# Minibinder mutations against Protein yippee-like

The starting design is a 76-residue helical minibinder that sits against the eukaryotic Protein yippee-like, holding it with an N-terminal loop and its first and fourth helices.

Target sequence: MGLLFVESLPDQELFRCGLCEVVIASADAIMSTNFTGRFGAACLMDRVVNTTSSQTETKQMLTGTYDVSDIHCSSCQQLLGWRYDRAFSEDQKFKEGKYVLELSRVVKHGW

Starting binder sequence: GNYVDQGSPKGMAKDLKKHIPRYMKKDPKAMKKVAKRQKAVVKAIKKAKTKKEEGKVFRMLEALLEILRAYRAANQ

The two are predicted to dock like this:
Amino acid sequence: MGLLFVESLPDQELFRCGLCEVVIASADAIMSTNFTGRFGAACLMDRVVNTTSSQTETKQMLTGTYDVSDIHCSSCQQLLGWRYDRAFSEDQKFKEGKYVLELSRVVKHGW
Amino acid sequence: GNYVDQGSPKGMAKDLKKHIPRYMKKDPKAMKKVAKRQKAVVKAIKKAKTKKEEGKVFRMLEALLEILRAYRAANQ
Repeated sequence: MGLLFVESLPDQELFRCGLCEVVIASADAIMSTNFTGRFGAACLMDRVVNTTSSQTETKQMLTGTYDVSDIHCSSCQQLLGWRYDRAFSEDQKFKEGKYVLELSRVVKHGW
Repeated sequence: GNYVDQGSPKGMAKDLKKHIPRYMKKDPKAMKKVAKRQKAVVKAIKKAKTKKEEGKVFRMLEALLEILRAYRAANQ
């Protein structure tokens, strides 16, 4: 158990954790709004902050097979979405290292 | 359960307008650069027939989003 380190983002338009309001991402990090997750509408993000990852698991998704890790708020542990660790199909490789953020699990601030 | 997923070149291109800041729209030099790349992406979407070609469109879109992010950072 170490010290909790909370990053901040300088942008005005932010997503914050829906439970504890720690900053999770800038709206500038949105790559696509054409995603759906376990809890409804979701966004593909190229960067998030203040998250921890679960162990990688192989999953079948709508567009193919992926290795993914669930991401949780580092402050309150709320499940926020997942990270793509590996995309098995060449046309989906752009997802590698990117995050899916469940919109029902965050609140928008600044827009 | 099923995690779901998605993502398509057409869907990402549709979202692109939402990422252009209002203050960038008043900068003709920046808008010319973005408009040129948007036009190339639209052409590439229309031509893409294979998964490999769709992958190229996604990379072009990612590069364009990087330009928008850099512009925002420079103007904060």

In the binder's loop, Tyr3 lies against target Arg38, Lys59, Met61 and Trp82 and hydrogen-bonds to target Arg38 and Asp70, while Val4, Asp5 and Gly7 pair with the target's backbone. On helix 1, binder Asp15 and His19 meet target Thr33 and Ile30. Helix 4 covers target Met31 and Phe94, and its Glu62, Arg69 and Arg72 form salt bridges with target Lys98, Asp46 and Asp28, respectively.

Every structure and every effect on binding here is a computational prediction, not a measurement. Each candidate is made from and compared with the current lead, initially the starting design. Residues belong to the binder unless marked as the target's.

1. G55K puts lysine in place of Gly55, a helix 4 residue that grazes target Asp91. Is predicted binding impaired? Yes, it is. The candidate cannot be placed reliably on the target. Although lysine complements the nearby acid, there may be too little room for a long side chain.

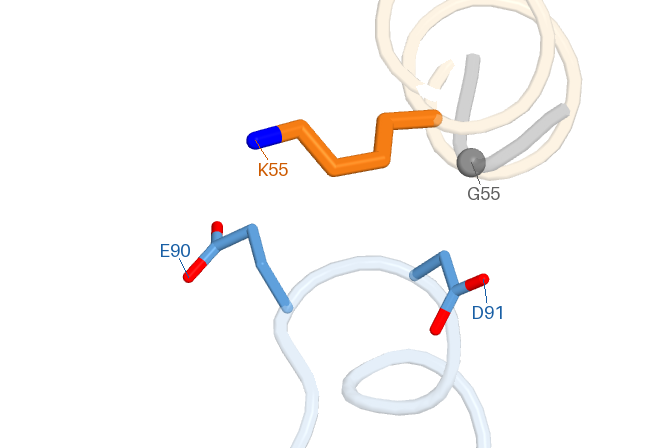
G55K near target Glu90 and Asp91, with the old residue in gray, the new one in orange and target residues in blue. Throughout, dashed lines are the polar contacts of just the one model drawn; a bond that most other predictions lack is treated as absent in the text.

2. Gly11, in helix 1, brushes target Asn34. What is the binding outcome of G11L? No meaningful shift is predicted, and the mutation is not kept. Leu11 rests against target Asn34 and Met12 reaches target Phe94, but these added contacts apparently count for little.

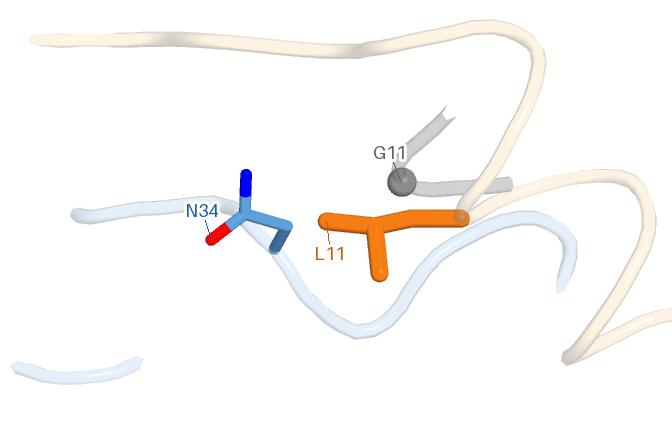
G11L beside target Asn34.

3. D5S and E62K come together. Asp5 touches target Met61, hydrogen-bonds to target Thr63 and Tyr84, and forms a salt bridge with target Lys95; Glu62 touches target Met31 and pairs with target Lys98. Is this a stronger binder than the current lead, or a weaker one? A weaker one, by prediction, with an uncertain placement. Each mutation removes an acid facing a target lysine, so either could be responsible.

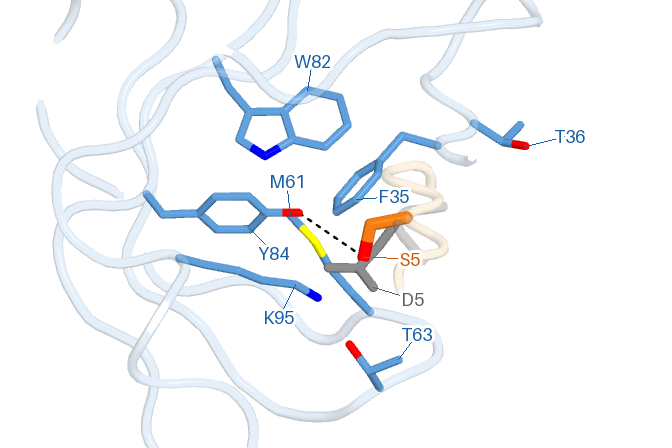
D5S among target Thr36, Met61, Thr63, Tyr84 and Lys95.

4. V4A and G7N both alter the loop. Val4 touches target Thr36 and shares a backbone hydrogen bond with target Leu62, as Gly7 does with target Asn34. Does the pair impair binding? Yes, computed binding falls. No dependable structure emerges, and this candidate alone cannot separate the two effects.

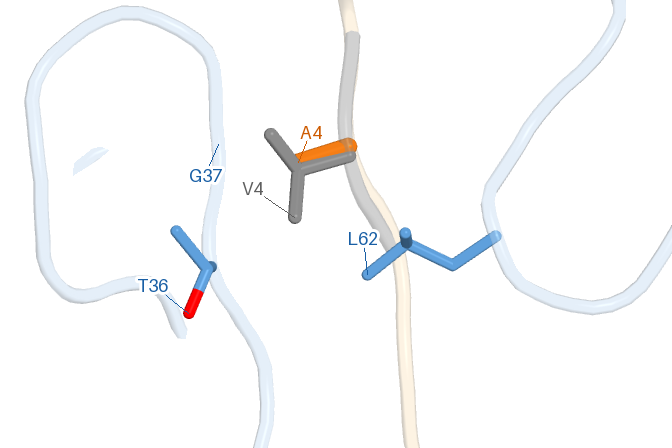
V4A beside target Thr36, Gly37 and Leu62.

5. D5Y puts an aromatic ring where aspartate bonds to target Thr63, Tyr84 and Lys95. What happens to binding? A reduction is predicted. The new contacts are unresolved, but tyrosine lacks the charge and is probably too bulky for this polar site.

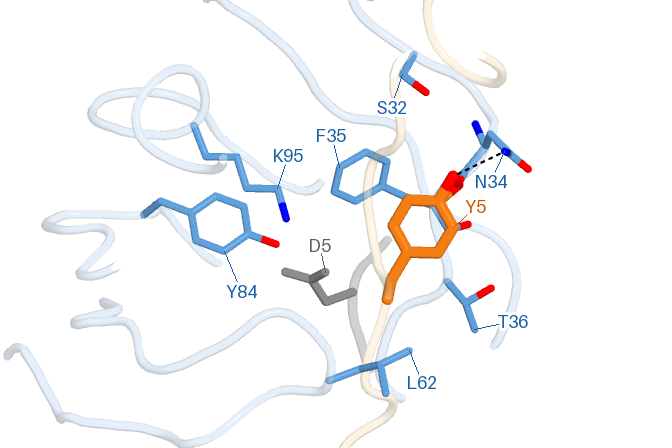
D5Y with target Asn34, Phe35, Thr36, Tyr84 and Lys95.

6. N2D and D5N move a negative charge along the loop. Asn2 only skims target Arg38 and Gln60, whereas Asp5 pairs with target Lys95. Which describes the candidate better, stronger or weaker? Weaker, as modelled, and its position is unclear. Asparagine nearly matches aspartate in shape, which suggests that charge matters at position 5, though N2D may contribute.

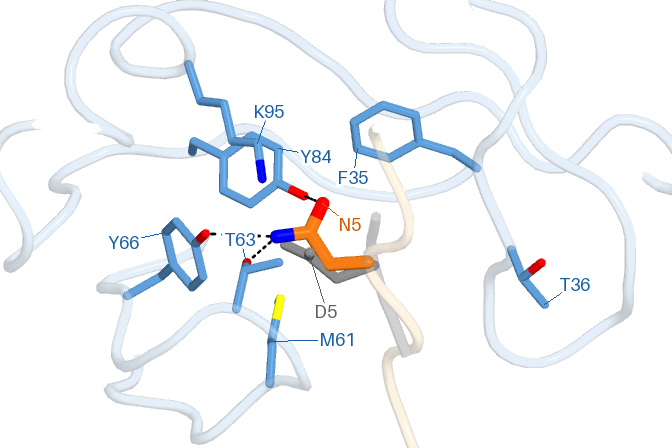
D5N among target Met61, Thr63, Tyr66, Tyr84 and Lys95.

7. V4S puts a small polar side chain where valine meets target Thr36 and bonds to the backbone of target Leu62. Is binding impaired? Yes, according to the prediction, which yields no trustworthy arrangement. Serine's hydroxyl may be poorly accommodated where valine offers a nonpolar surface.

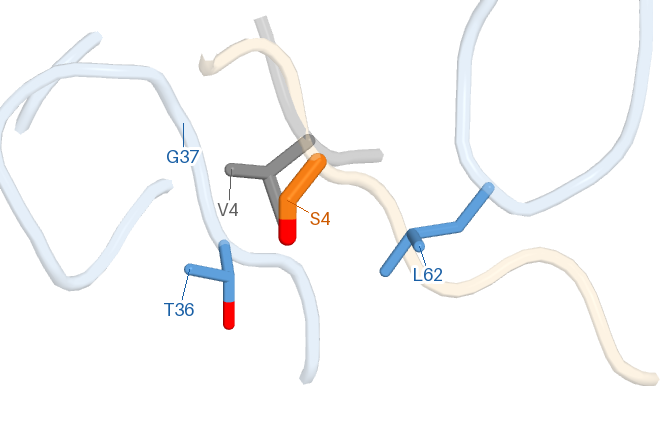
V4S beside target Thr36, Gly37 and Leu62.

8. F58V shrinks the helix 4 residue that leans on target Phe94. What is the outcome for binding? Essentially no change is expected, and Phe58 stays. Valine still reaches target Phe94, and Met12 joins it, so an aromatic ring seems unnecessary here.

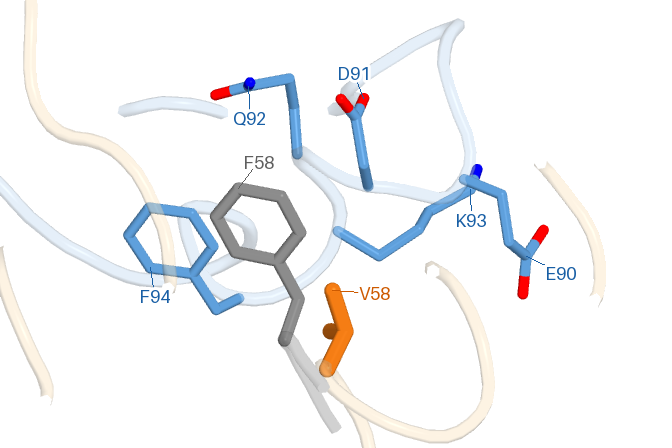
F58V near target Asp91 and Phe94, with the old binder overlaid on the new pose.

9. D5Y and E62Y replace the acids paired with target Lys95 and Lys98. Does this make a stronger binder or a weaker one? A weaker one is predicted, with no settled position. D5Y is unfavorable by itself, so the result says little about Tyr62.

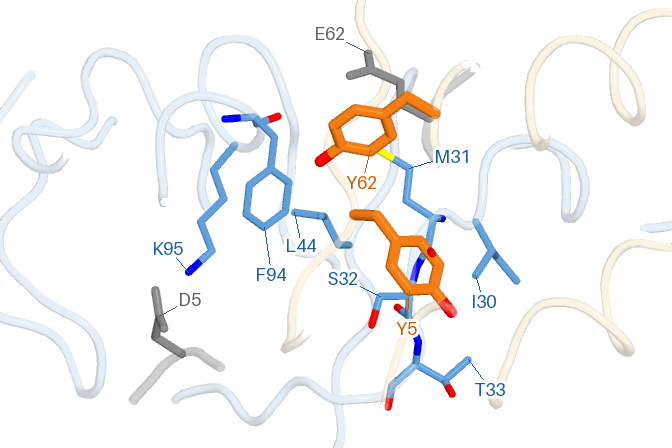
The D5Y, E62Y candidate laid onto the earlier design's pose, near target Met31, Phe94 and Lys95.

10. R72L swaps the helix 4 arginine that pairs with target Asp28 for leucine. Does binding suffer? Yes, the computed interaction is weaker. The geometry is uncertain, but leucine cannot form a salt bridge, which is a likely reason.

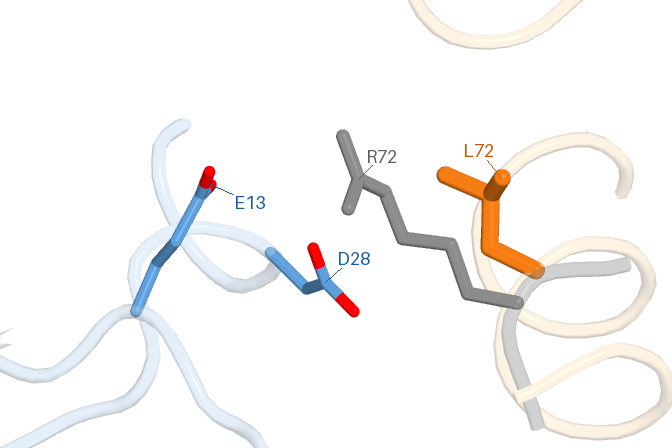
R72L laid onto the earlier design's pose, near target Glu13 and Asp28.

11. V4A, now alone, trims the valine next to target Thr36 and Leu62. What is the binding outcome? A large predicted improvement, and this candidate becomes the current lead. Ala4 keeps the backbone bond to target Leu62 and fits against both target Thr36 and Gly37. Tyr3 gains a backbone bond with target Arg38, Met12 meets target Phe94 and Asp15 meets target Ser32, while Gln6 leaves target Asn34. A small nonpolar side chain probably lets the loop settle closer without the cost of serine's hydroxyl. This also points to G7N as the liability in candidate 4.

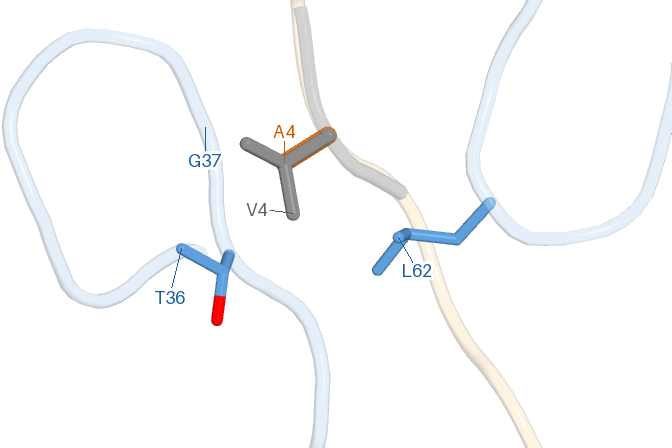
V4A with target Thr36, Gly37 and Leu62.

12. H19L and L65M alter helices 1 and 4. His19 touches target Asp28 and Ile30 and hydrogen-bonds to the latter's backbone; Leu65 touches target Met31 and Asp46. Is the candidate stronger or weaker than the current lead? Much weaker, by prediction. Leu19 hardly reaches the target, while Met65 retains target Met31. Arg22 gains salt bridges to target Glu13 and Asp28, but Arg72 loses its own, Tyr3 loses its backbone bond to target Arg38, and Lys51 leaves target Asp91. Losing histidine's hydrogen bond may shift the binder, though neither mutation is isolated here.

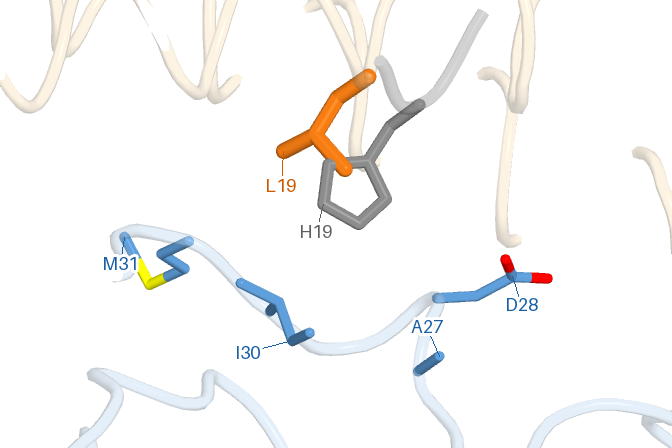
H19L near target Ala27, Asp28, Ile30 and Met31.

13. N2P changes the loop residue that skims target Arg38 and Gln60, and L16V changes a helix 1 residue with no consistent target contact. Is binding impaired? Not at all; it is predicted to be enhanced, and both mutations join the current lead. Pro2 only brushes target Arg38, and Val16 target Met31. Elsewhere, Gly7 gains a hydrogen bond to the backbone of target Asn34, as Arg69 does at target Asp28 and Ala29. His19 eases away from target Ile30, and Leu65 and Arg69 from target Asp46. Proline may stiffen the loop, or valine may adjust how helix 1 sits; their slight contacts do not explain the gain.

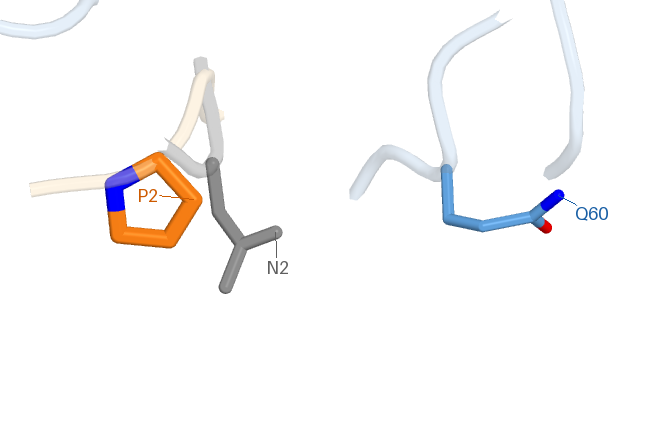
N2P beside target Gln60.

14. G55R puts arginine at the glycine bordering target Asp91. How does binding respond? With a large computed reduction, and no credible placement. As with lysine, a long, positively charged side chain probably crowds this spot.

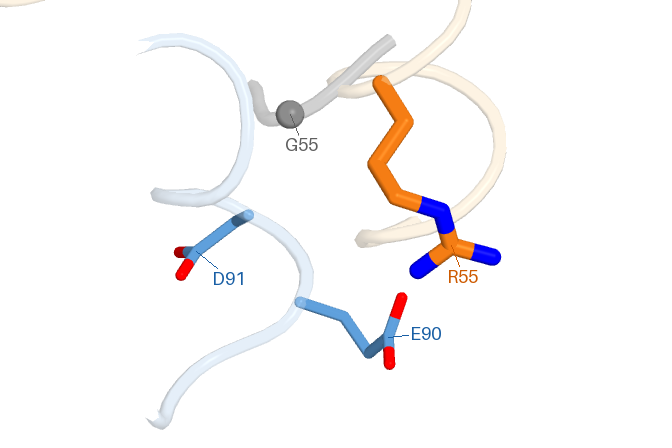
G55R near target Glu90 and Asp91.

15. D15H replaces a helix 1 aspartate that touches target Ser32 and hydrogen-bonds to the side chain and backbone of target Thr33. Is the result a stronger binder or a weaker one? A far weaker one, as modelled. His15 instead contacts target Ile30 and Met31, bonding to the former's backbone. His19 loses that same bond and its contact with target Asp28, and Met12 leaves target Phe94, although Glu62 gains target Met31. The larger ring appears to give up aspartate's hold while displacing a neighbor.

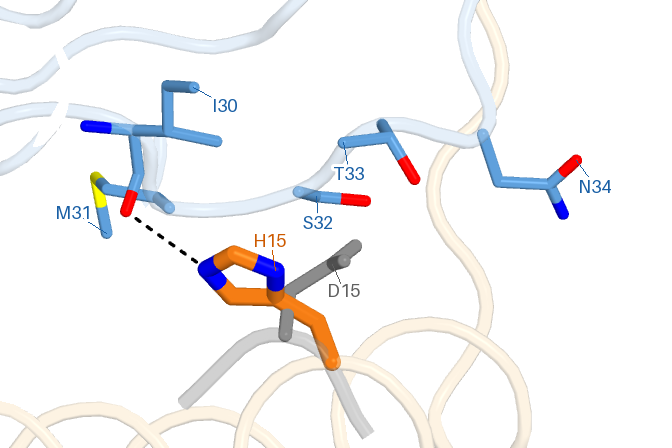
D15H along target Ile30, Met31, Ser32, Thr33 and Asn34.

16. L65M, by itself this time, changes the leucine resting on target Met31. Does it impair binding? No, predicted binding improves, and the current lead takes on Met65. Methionine spans target Ala29 and Met31. Glu62 and Arg72 sit more snugly against target Lys98 and Asp28, while Arg69 loses its bonds to the target's backbone. The longer, flexible chain likely follows this surface better. H19L now looks like the cause of the drop in candidate 12, although the surrounding sequence differs.

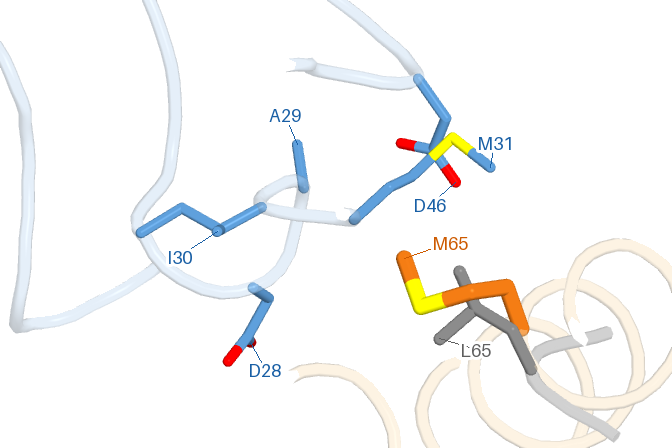
L65M near target Asp28, Ala29, Met31 and Asp46.

17. In the current lead, Pro2 lies against target Met61 and Leu62. What is the binding outcome of P2V? No meaningful shift is computed, so proline stays. Valine makes the same contacts, suggesting that a compact nonpolar residue suffices without proline's ring.

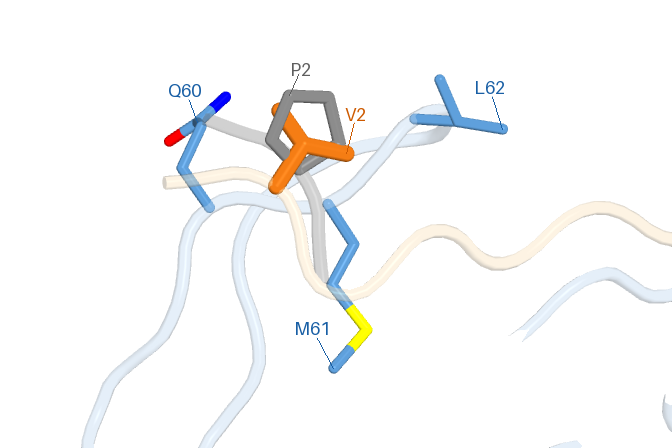
P2V beside target Gln60, Met61 and Leu62.

18. D5Q neutralizes the partner of target Lys95, and R72E reverses the charge facing target Asp28. Which fits this candidate, stronger or weaker? Far weaker is the prediction, with no well-defined complex. Both salt bridges are presumably lost, and Glu72 may repel target Asp28, but each mutation's share is unknown.

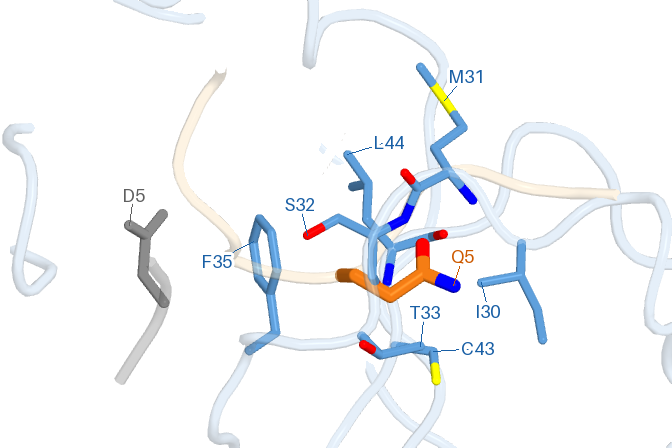
D5Q laid onto the earlier design's pose, with target Ile30, Met31, Ser32, Thr33 and Phe35.

19. D15F replaces the aspartate bonded to target Thr33, and R69E replaces the arginine paired with target Asp46. Is binding impaired? Yes, severely, in the prediction, and the binder's position is left in doubt. Phenylalanine's side chain cannot supply the hydrogen bonds, and glutamate would face another acid, so either or both may account for the loss.

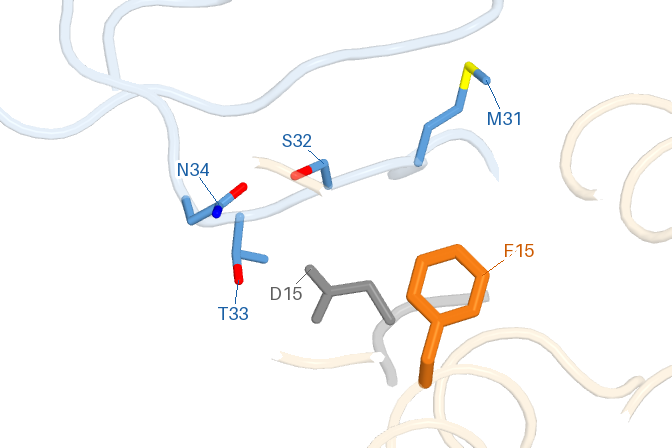
D15F laid onto the earlier design's pose, near target Met31, Ser32, Thr33 and Asn34.

The best design overall carries N2P, V4A, L16V and L65M. It is predicted to bind far better than the starting design, and its interface is modelled with confidence.

Final binder sequence: GPYADQGSPKGMAKDVKKHIPRYMKKDPKAMKKVAKRQKAVVKAIKKAKTKKEEGKVFRMLEALMEILRAYRAANQ

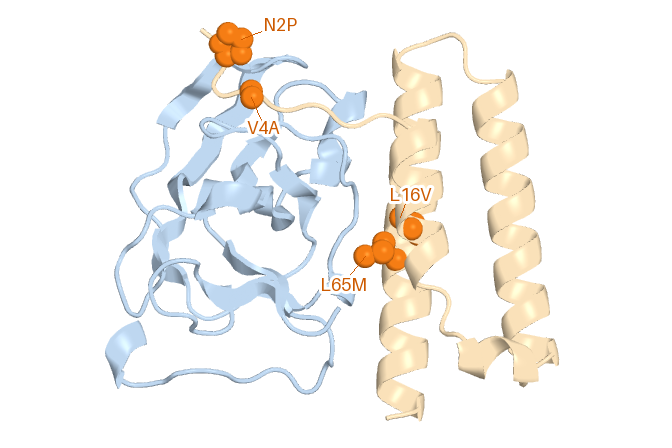
The whole final complex, with the target in pale blue, the binder in pale orange and side chains that differ from the start as orange spheres.

Against this target, the predictions favor a loop that lies close enough to pair with the backbone at target Thr36 and Leu62. Position 4 does best with small, nonpolar alanine, and position 2 accepts proline or valine. Position 5 favors aspartate, facing target Thr63, Tyr84 and Lys95: every candidate replacing it fares worse, though only tyrosine is tested alone. Gly7 is probably worth keeping, as is Tyr3, whose broad contacts persist but which is never mutated.

On helix 1, the predictions favor hydrogen-bonding side chains, with Asp15 at target Thr33 and His19 at target Ile30. Nonpolar residues suit target Ala29, Met31 and Phe94, which are covered by Met12, Met65 and either phenylalanine or valine at position 58. Around them, Glu62, Arg69 and Arg72 complement target Lys98, Asp46 and Asp28, with the most direct evidence for Arg72. The changes to avoid, on these predictions, are long basic residues at position 55, serine at 4, bulky rings at 5 or 15, probably leucine at 19, and the removal or reversal of the paired charges.